Engineer: The starting design is a nanobody against a cyanobacterial NfeD family protein. How does it sit?
Target: MSLTIFPNKIEIFHIAGIGKVSKTISAQHIGQVRFQATYWRARLHQTKSCTQILPGHEIRVIGREGLTLLVMPLAK
Starting design: QVQLQESGGGVVGPGGSLRLACAFSGRTSSTSYSAWFRQTPGEERDFVAAIDASSGSTSYGDFVEGRFTITRDNAKNTVNLQMNFLKPEDTADYYCAAIISRRGRPLNVYWGQGTQVTVSS

In silico complex, binder last:
């Protein structure tokens, strides 16, 4: 297994986008989001540990860590 | 614009190895990441591997489990995926991607046409 020596840099987008969950995303599980016609690994960013978002739901895409997208639930 | 061509797919027995290659052409200087994804019929594409164009840092999907290695050859403008210990569940179309990242902006992706890998018993 190849390990990264340095953690990936987090980059927050100037304007959050909208994606659609394609594989469940939770605090303990990197899932998948469809965003800009591309399927990406996605993890929740700064959310409650009980948060879970099932496939088909829209979410905010706020940034990235490497090529893993950082996502948050839609604002109310 | 960036253009991508995959090669190296084929049929192999379980436990075998294949080496995929992706050749980049066109405006390659803006590429921030090169990556491989794979897709089976009726499923969404899964992330396989990525390499950061500037740092050379790599990352892999969980299912890889140390069996694949992504490398880049800047002189040839190619990215390779060495796949070892192949399993039937690795059977998929494998797509190369060139990814452009600009500060504060969402990622842009250029896709290849795909190369089929079949692992048959």

Analyst: Numbering each chain sequentially, the binder's CDR3 lies against the target's Phe13, Trp40, Arg64 and Leu67, with backbone hydrogen bonds to target Glu11 and His14. Its CDR1 residue Tyr33 meets target Arg64, Gly66 and Leu67, while its framework covers the target's strand from Thr38 to Arg41. All structures and outcomes here are computed predictions, not measurements.

Engineer: Is binding gained or reduced by mutating the binder's alanine 53 to valine, arginine 105 to tyrosine and leucine 107 to proline?

Analyst: Gained, by a large predicted margin, making this the best design so far. Tyr105 rests against target His14, where arginine only grazed Phe13. Pro107 keeps leucine's contact with target Arg64, though not Trp40, and may stiffen CDR3. Position 53 has no steady contact either way. No single mutation can take the credit.

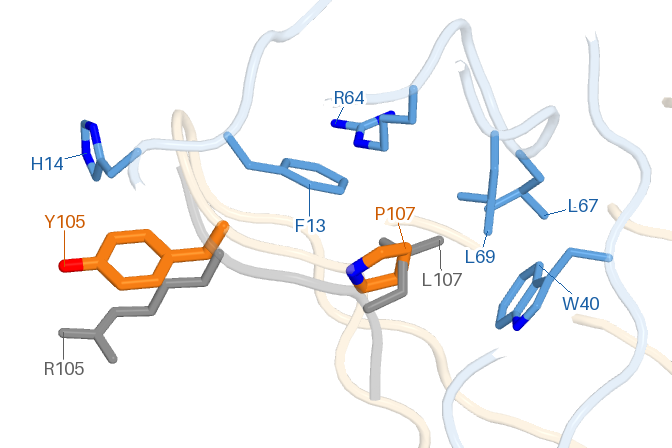
Leucine 107 to proline and arginine 105 to tyrosine near target His14, Trp40 and Arg64, with old side chains gray, new ones orange and target residues blue. The close-ups each come from a single predicted structure, whose polar contacts are dashed; the text follows the consensus of the predictions, so the two can differ.

Engineer: After glycine 104 to isoleucine, how well does it bind?

Analyst: Less well than the best design so far, in the prediction. Ile104 keeps the backbone bond to target His14 and leans on that residue, but the binder's Tyr105 loses its contact there. The added bulk may crowd the loop.

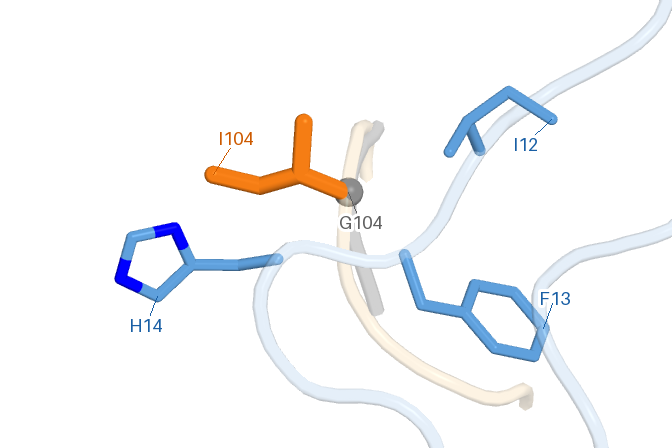
Glycine 104 to isoleucine beside target Phe13 and His14.

Engineer: Combine arginine 103 to aspartate, glycine 104 to aspartate and tyrosine 105 to phenylalanine. Which binds more tightly, this or the best design so far?

Analyst: The best design so far, by a wide predicted margin. The variant cannot be placed reliably. Arg103 lay against target Glu11, so two new acids might be repelled there, but that is inference.

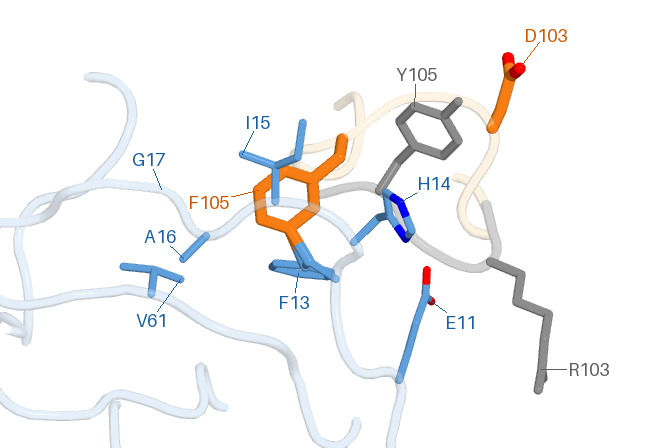
Arginine 103 to aspartate and tyrosine 105 to phenylalanine near target Glu11, Phe13 and His14.

Engineer: Characterise the effect of tyrosine 33 to arginine, serine 55 to isoleucine and proline 106 to glycine.

Analyst: Strongly unfavourable in the prediction, with no dependable binding position. Two rings go at once: Tyr33 from target Gly66 and Leu67, and Pro106 from target Phe13 and Phe35. Ser55 had no steady contact.

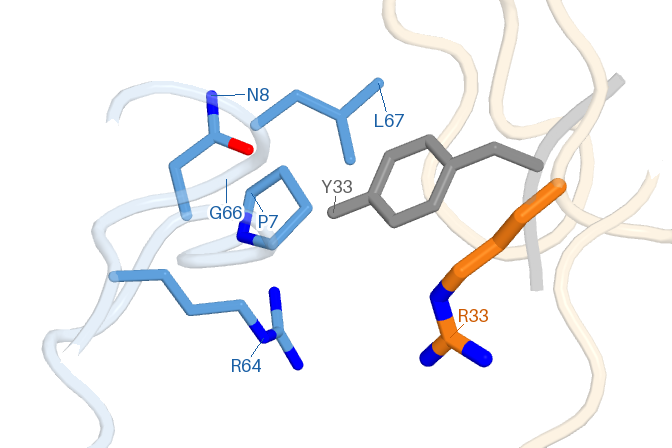
Tyrosine 33 to arginine, laid onto the earlier design's pose, near target Arg64, Gly66 and Leu67.

Engineer: What do glycine 104 to tyrosine and proline 106 to valine do to the interaction?

Analyst: They are predicted to loosen it. Tyr104 keeps its backbone bond to target His14, rests against it and adds a bond to Glu11, while Val106 still meets target Phe13 and Phe35. The contacts don't explain the loss; loop shape might.

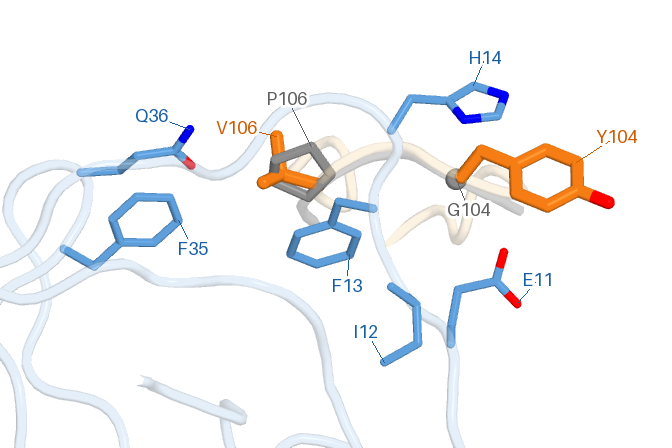
Glycine 104 to tyrosine and proline 106 to valine near target Phe13, His14 and Phe35.

Engineer: In which direction do tyrosine 33 to valine and serine 101 to arginine push binding?

Analyst: Sharply downward, as modelled, leaving the pose uncertain. Valine may be too short to cover target Gly66 and Leu67. Ser101 just reached target Arg64, so arginine there could bring like charges together.

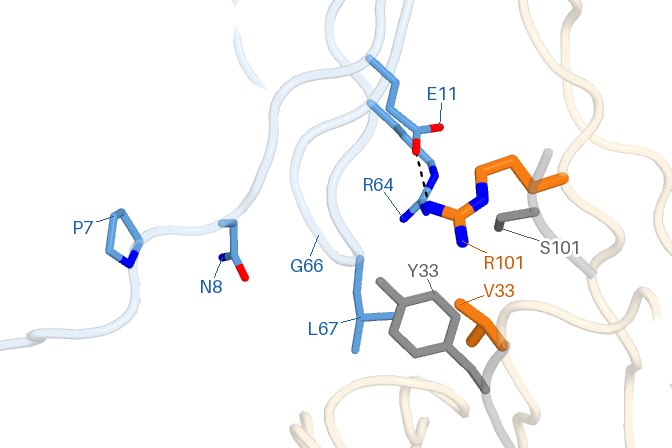
Tyrosine 33 to valine and serine 101 to arginine near target Arg64, Gly66 and Leu67.

Engineer: Is binding gained or reduced with tyrosine 33 to isoleucine alone?

Analyst: Greatly reduced in the prediction, again without a reliable pose. Hydrophobicity alone seems insufficient: target Gly66 has no side chain, and a flat ring probably lies against it and Leu67 better than a branched chain can.

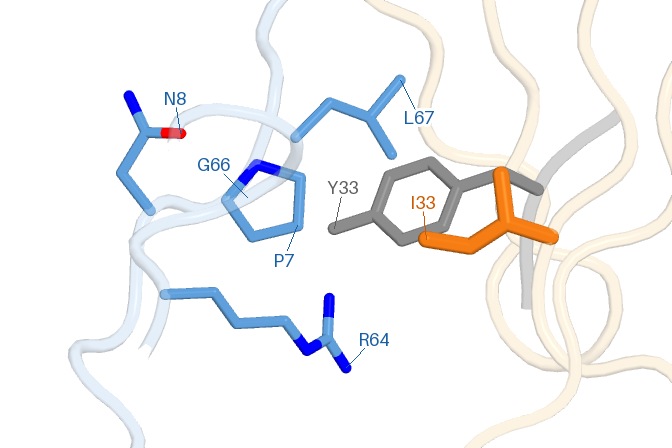
Tyrosine 33 to isoleucine near target Gly66 and Leu67.

Engineer: How well does it bind after serine 101 to leucine?

Analyst: Better, as computed, and this becomes the best design so far. Serine only brushed target Arg64, whereas leucine nestles against it, although the binder's Pro107 loses that contact. Arginine's hydrocarbon stem and flat tip can suit a nonpolar neighbour.

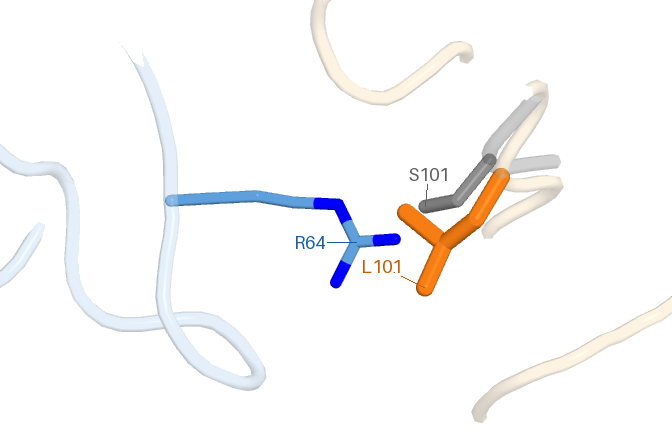
Serine 101 to leucine beside target Arg64.

Engineer: Which binds more tightly, an alanine 50 to valine variant or the best design so far?

Analyst: The best design so far is predicted to be much tighter. In CDR2, Val50 presses on target Leu67, which alanine hardly reached. The binder's Pro107 regains target Arg64, but it and Phe37 both lose target Trp40. The extra bulk may wedge the surfaces apart.

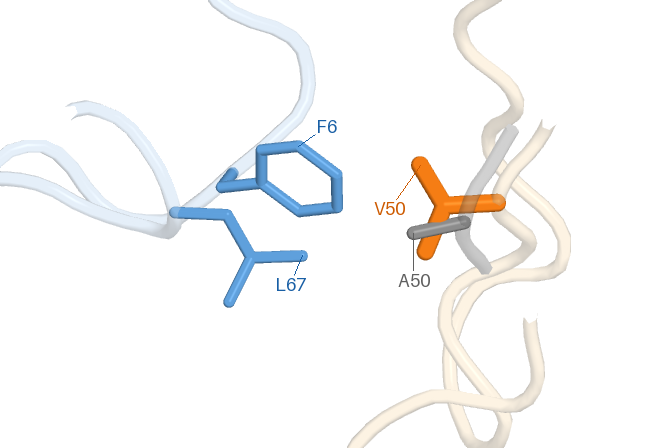
Alanine 50 to valine near target Phe6 and Leu67.

Engineer: Characterise tyrosine 105 to arginine together with valine 109 to proline.

Analyst: Favourable: predicted binding improves, and both mutations join the best design so far. The restored Arg105 gives up target His14 and only skims Phe13, while Pro109 keeps valine's contact with target Trp40. The binder's Pro107 gains target Arg64 and Leu67, and its Phe47 forms a backbone bond with target Tyr39. Proline may settle the loop, though neither mutation is isolated.

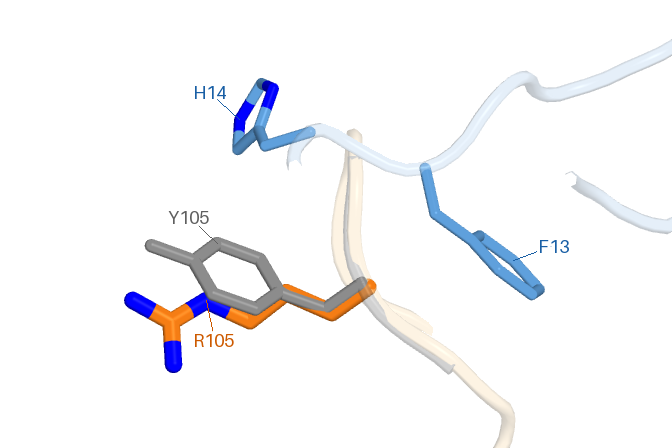
Tyrosine 105 to arginine near target Phe13 and His14.

Engineer: Say what glycine 104 to aspartate does to the interaction.

Analyst: It is expected to loosen it. The backbone bonds to target Glu11 and His14 survive, and Asp104 rests against His14, but its negative charge sits near Glu11. The binder's Phe47 also loses its bond to target Tyr39. Since uncharged isoleucine also fared worse, charge is probably only part of the problem.

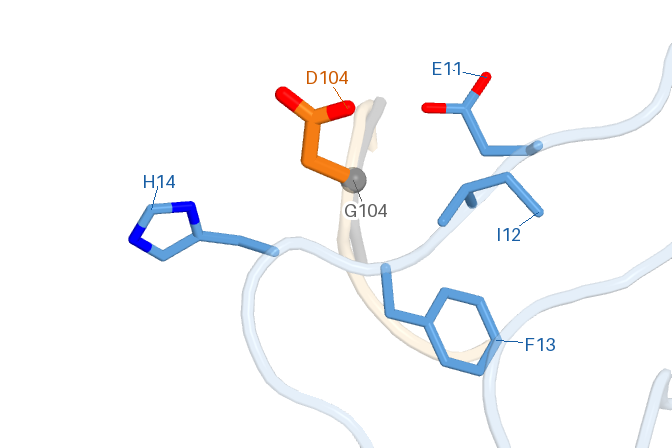
Glycine 104 to aspartate near target Glu11 and His14.

Engineer: Which way do tyrosine 33 to glutamine, arginine 103 to serine and proline 109 to valine push binding?

Analyst: Far downward in the prediction. Gln33 keeps target Leu67 but loses Gly66. Ser103 hydrogen-bonds to target Glu11, and Val109 still meets Trp40. The binder's Phe47, Ile99 and Pro107 lose their links to target Tyr39, Trp40 and Leu67 respectively. Removing Tyr33 is a plausible cause, given the earlier designs.

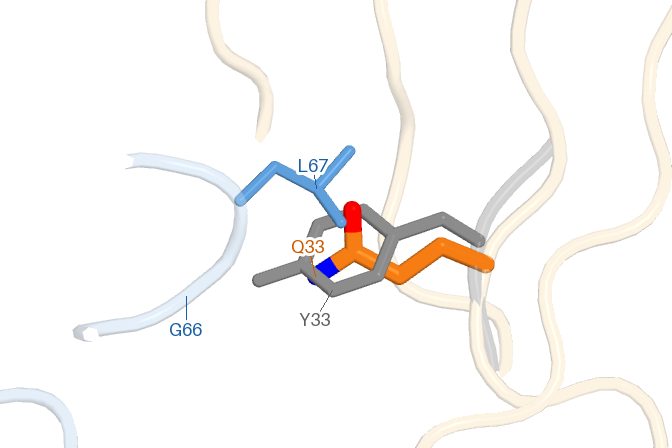
Tyrosine 33 to glutamine beside target Gly66 and Leu67.

Engineer: Is binding gained or reduced with threonine 31 to isoleucine?

Analyst: Neither; predicted binding is about unchanged, so threonine stays. This CDR1 position has no steady target contact with either side chain.

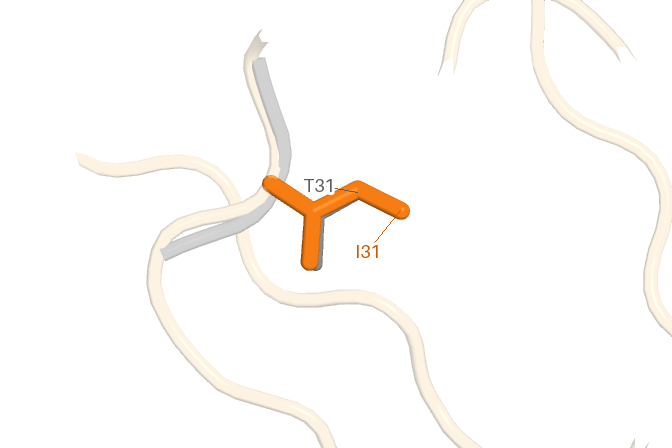
Threonine 31 to isoleucine, with no target residue close enough to draw.

Engineer: After leucine 101 to serine and proline 107 to phenylalanine, how well does it bind?

Analyst: Much less well, by prediction. Ser101 trades nonpolar contact with target Arg64 for a hydrogen bond, undoing an earlier gain. Phe107 meets the same target residues as proline, Trp40, Arg64, Leu67 and Leu69, but may fit less snugly or leave the loop floppier.

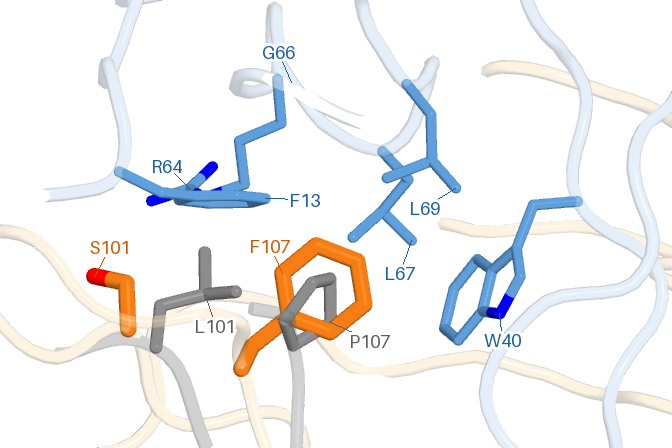
Leucine 101 to serine and proline 107 to phenylalanine near target Trp40, Arg64, Leu67 and Leu69.

Engineer: Compare arginine 103 to serine alone with the best design so far. Which is tighter?

Analyst: Neither; they look equivalent in the prediction, and arginine stays. Serine hydrogen-bonds to target Glu11, where arginine grazed Glu11 and His14. This suggests the large loss in the earlier design containing Ser103 came from its other mutations.

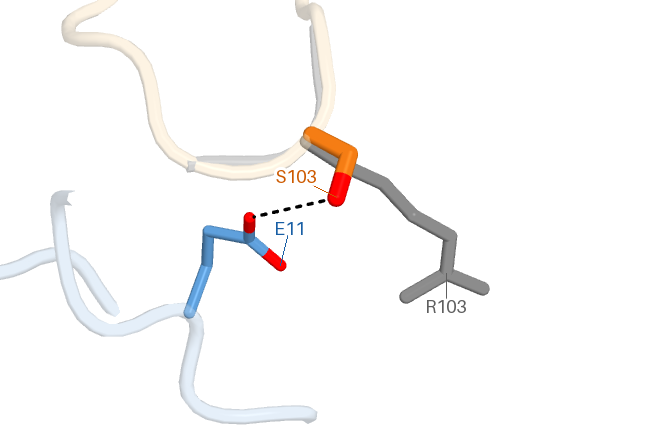
Arginine 103 to serine beside target Glu11.

Engineer: Characterise leucine 101 to glutamine, glycine 104 to proline and proline 106 to valine.

Analyst: Very unfavourable for predicted binding. Gln101 scarcely reaches target Arg64. Pro104, which has no backbone NH to donate, loses the bonds to target Glu11 and His14. Val106 retains target Phe13 and Phe35, but the binder's Ile99 and Pro107 slip off target Trp40 and Leu67 respectively.

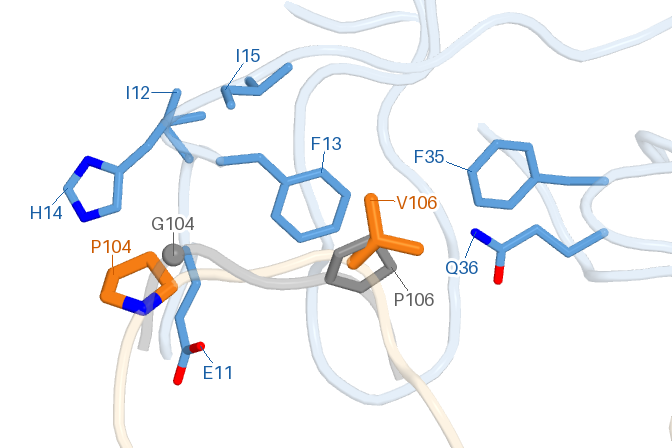
Glycine 104 to proline and proline 106 to valine near target Glu11, Phe13, His14 and Phe35.

Engineer: What do leucine 101 to arginine, arginine 102 to leucine and glycine 104 to serine do to the interaction?

Analyst: They loosen it greatly, as modelled. Arg101 replaces leucine's close fit against target Arg64 with a like charge, a likely penalty. Position 102 only brushes target Glu11 either way. Ser104 keeps both backbone bonds and leans on target His14.

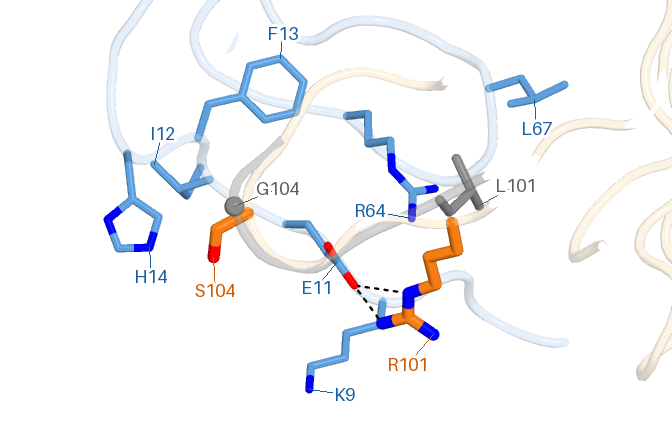
Leucine 101 to arginine and glycine 104 to serine near target Glu11, His14 and Arg64.

Engineer: Which design is best overall?

Analyst: The one carrying alanine 53 to valine, serine 101 to leucine, leucine 107 to proline and valine 109 to proline, with Arg105 restored. It is predicted to bind far better than the start, with a confidently modelled interface.
Final design: QVQLQESGGGVVGPGGSLRLACAFSGRTSSTSYSAWFRQTPGEERDFVAAIDVSSGSTSYGDFVEGRFTITRDNAKNTVNLQMNFLKPEDTADYYCAAIILRRGRPPNPYWGQGTQVTVSS

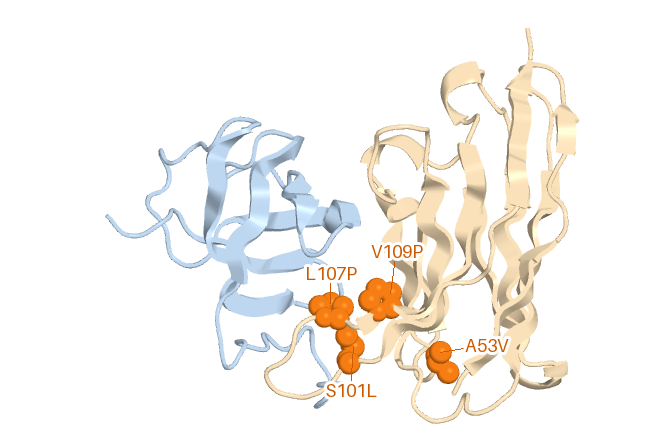
The whole final complex, with the target pale blue, the binder pale orange and side chains that differ from the start as orange spheres.

Engineer: What does this target want from a binder?

Analyst: The predictions favour Tyr33's ring against target Gly66 and Leu67, and nonpolar Leu101 against target Arg64. They favour Gly104, whose backbone bonds to target Glu11 and His14, followed by compact rings: Pro106 on target Phe13 and Phe35, Pro107 among Trp40, Arg64, Leu67 and Leu69, and Pro109 beside Ile99 on Trp40. The prolines were only ever changed alongside other residues, so their individual worth is less certain.

The framework contributes backbone bonds from Arg45 and Phe47 to target Tyr39, and salt bridges from Glu44 and Asp62 to target Arg34 and Arg41 respectively. Binder positions 31 and 103 appear more tolerant. The predictions argue against replacing Tyr33, enlarging Ala50 or Gly104, or putting a polar or positive side chain at 101, even when the change adds a contact.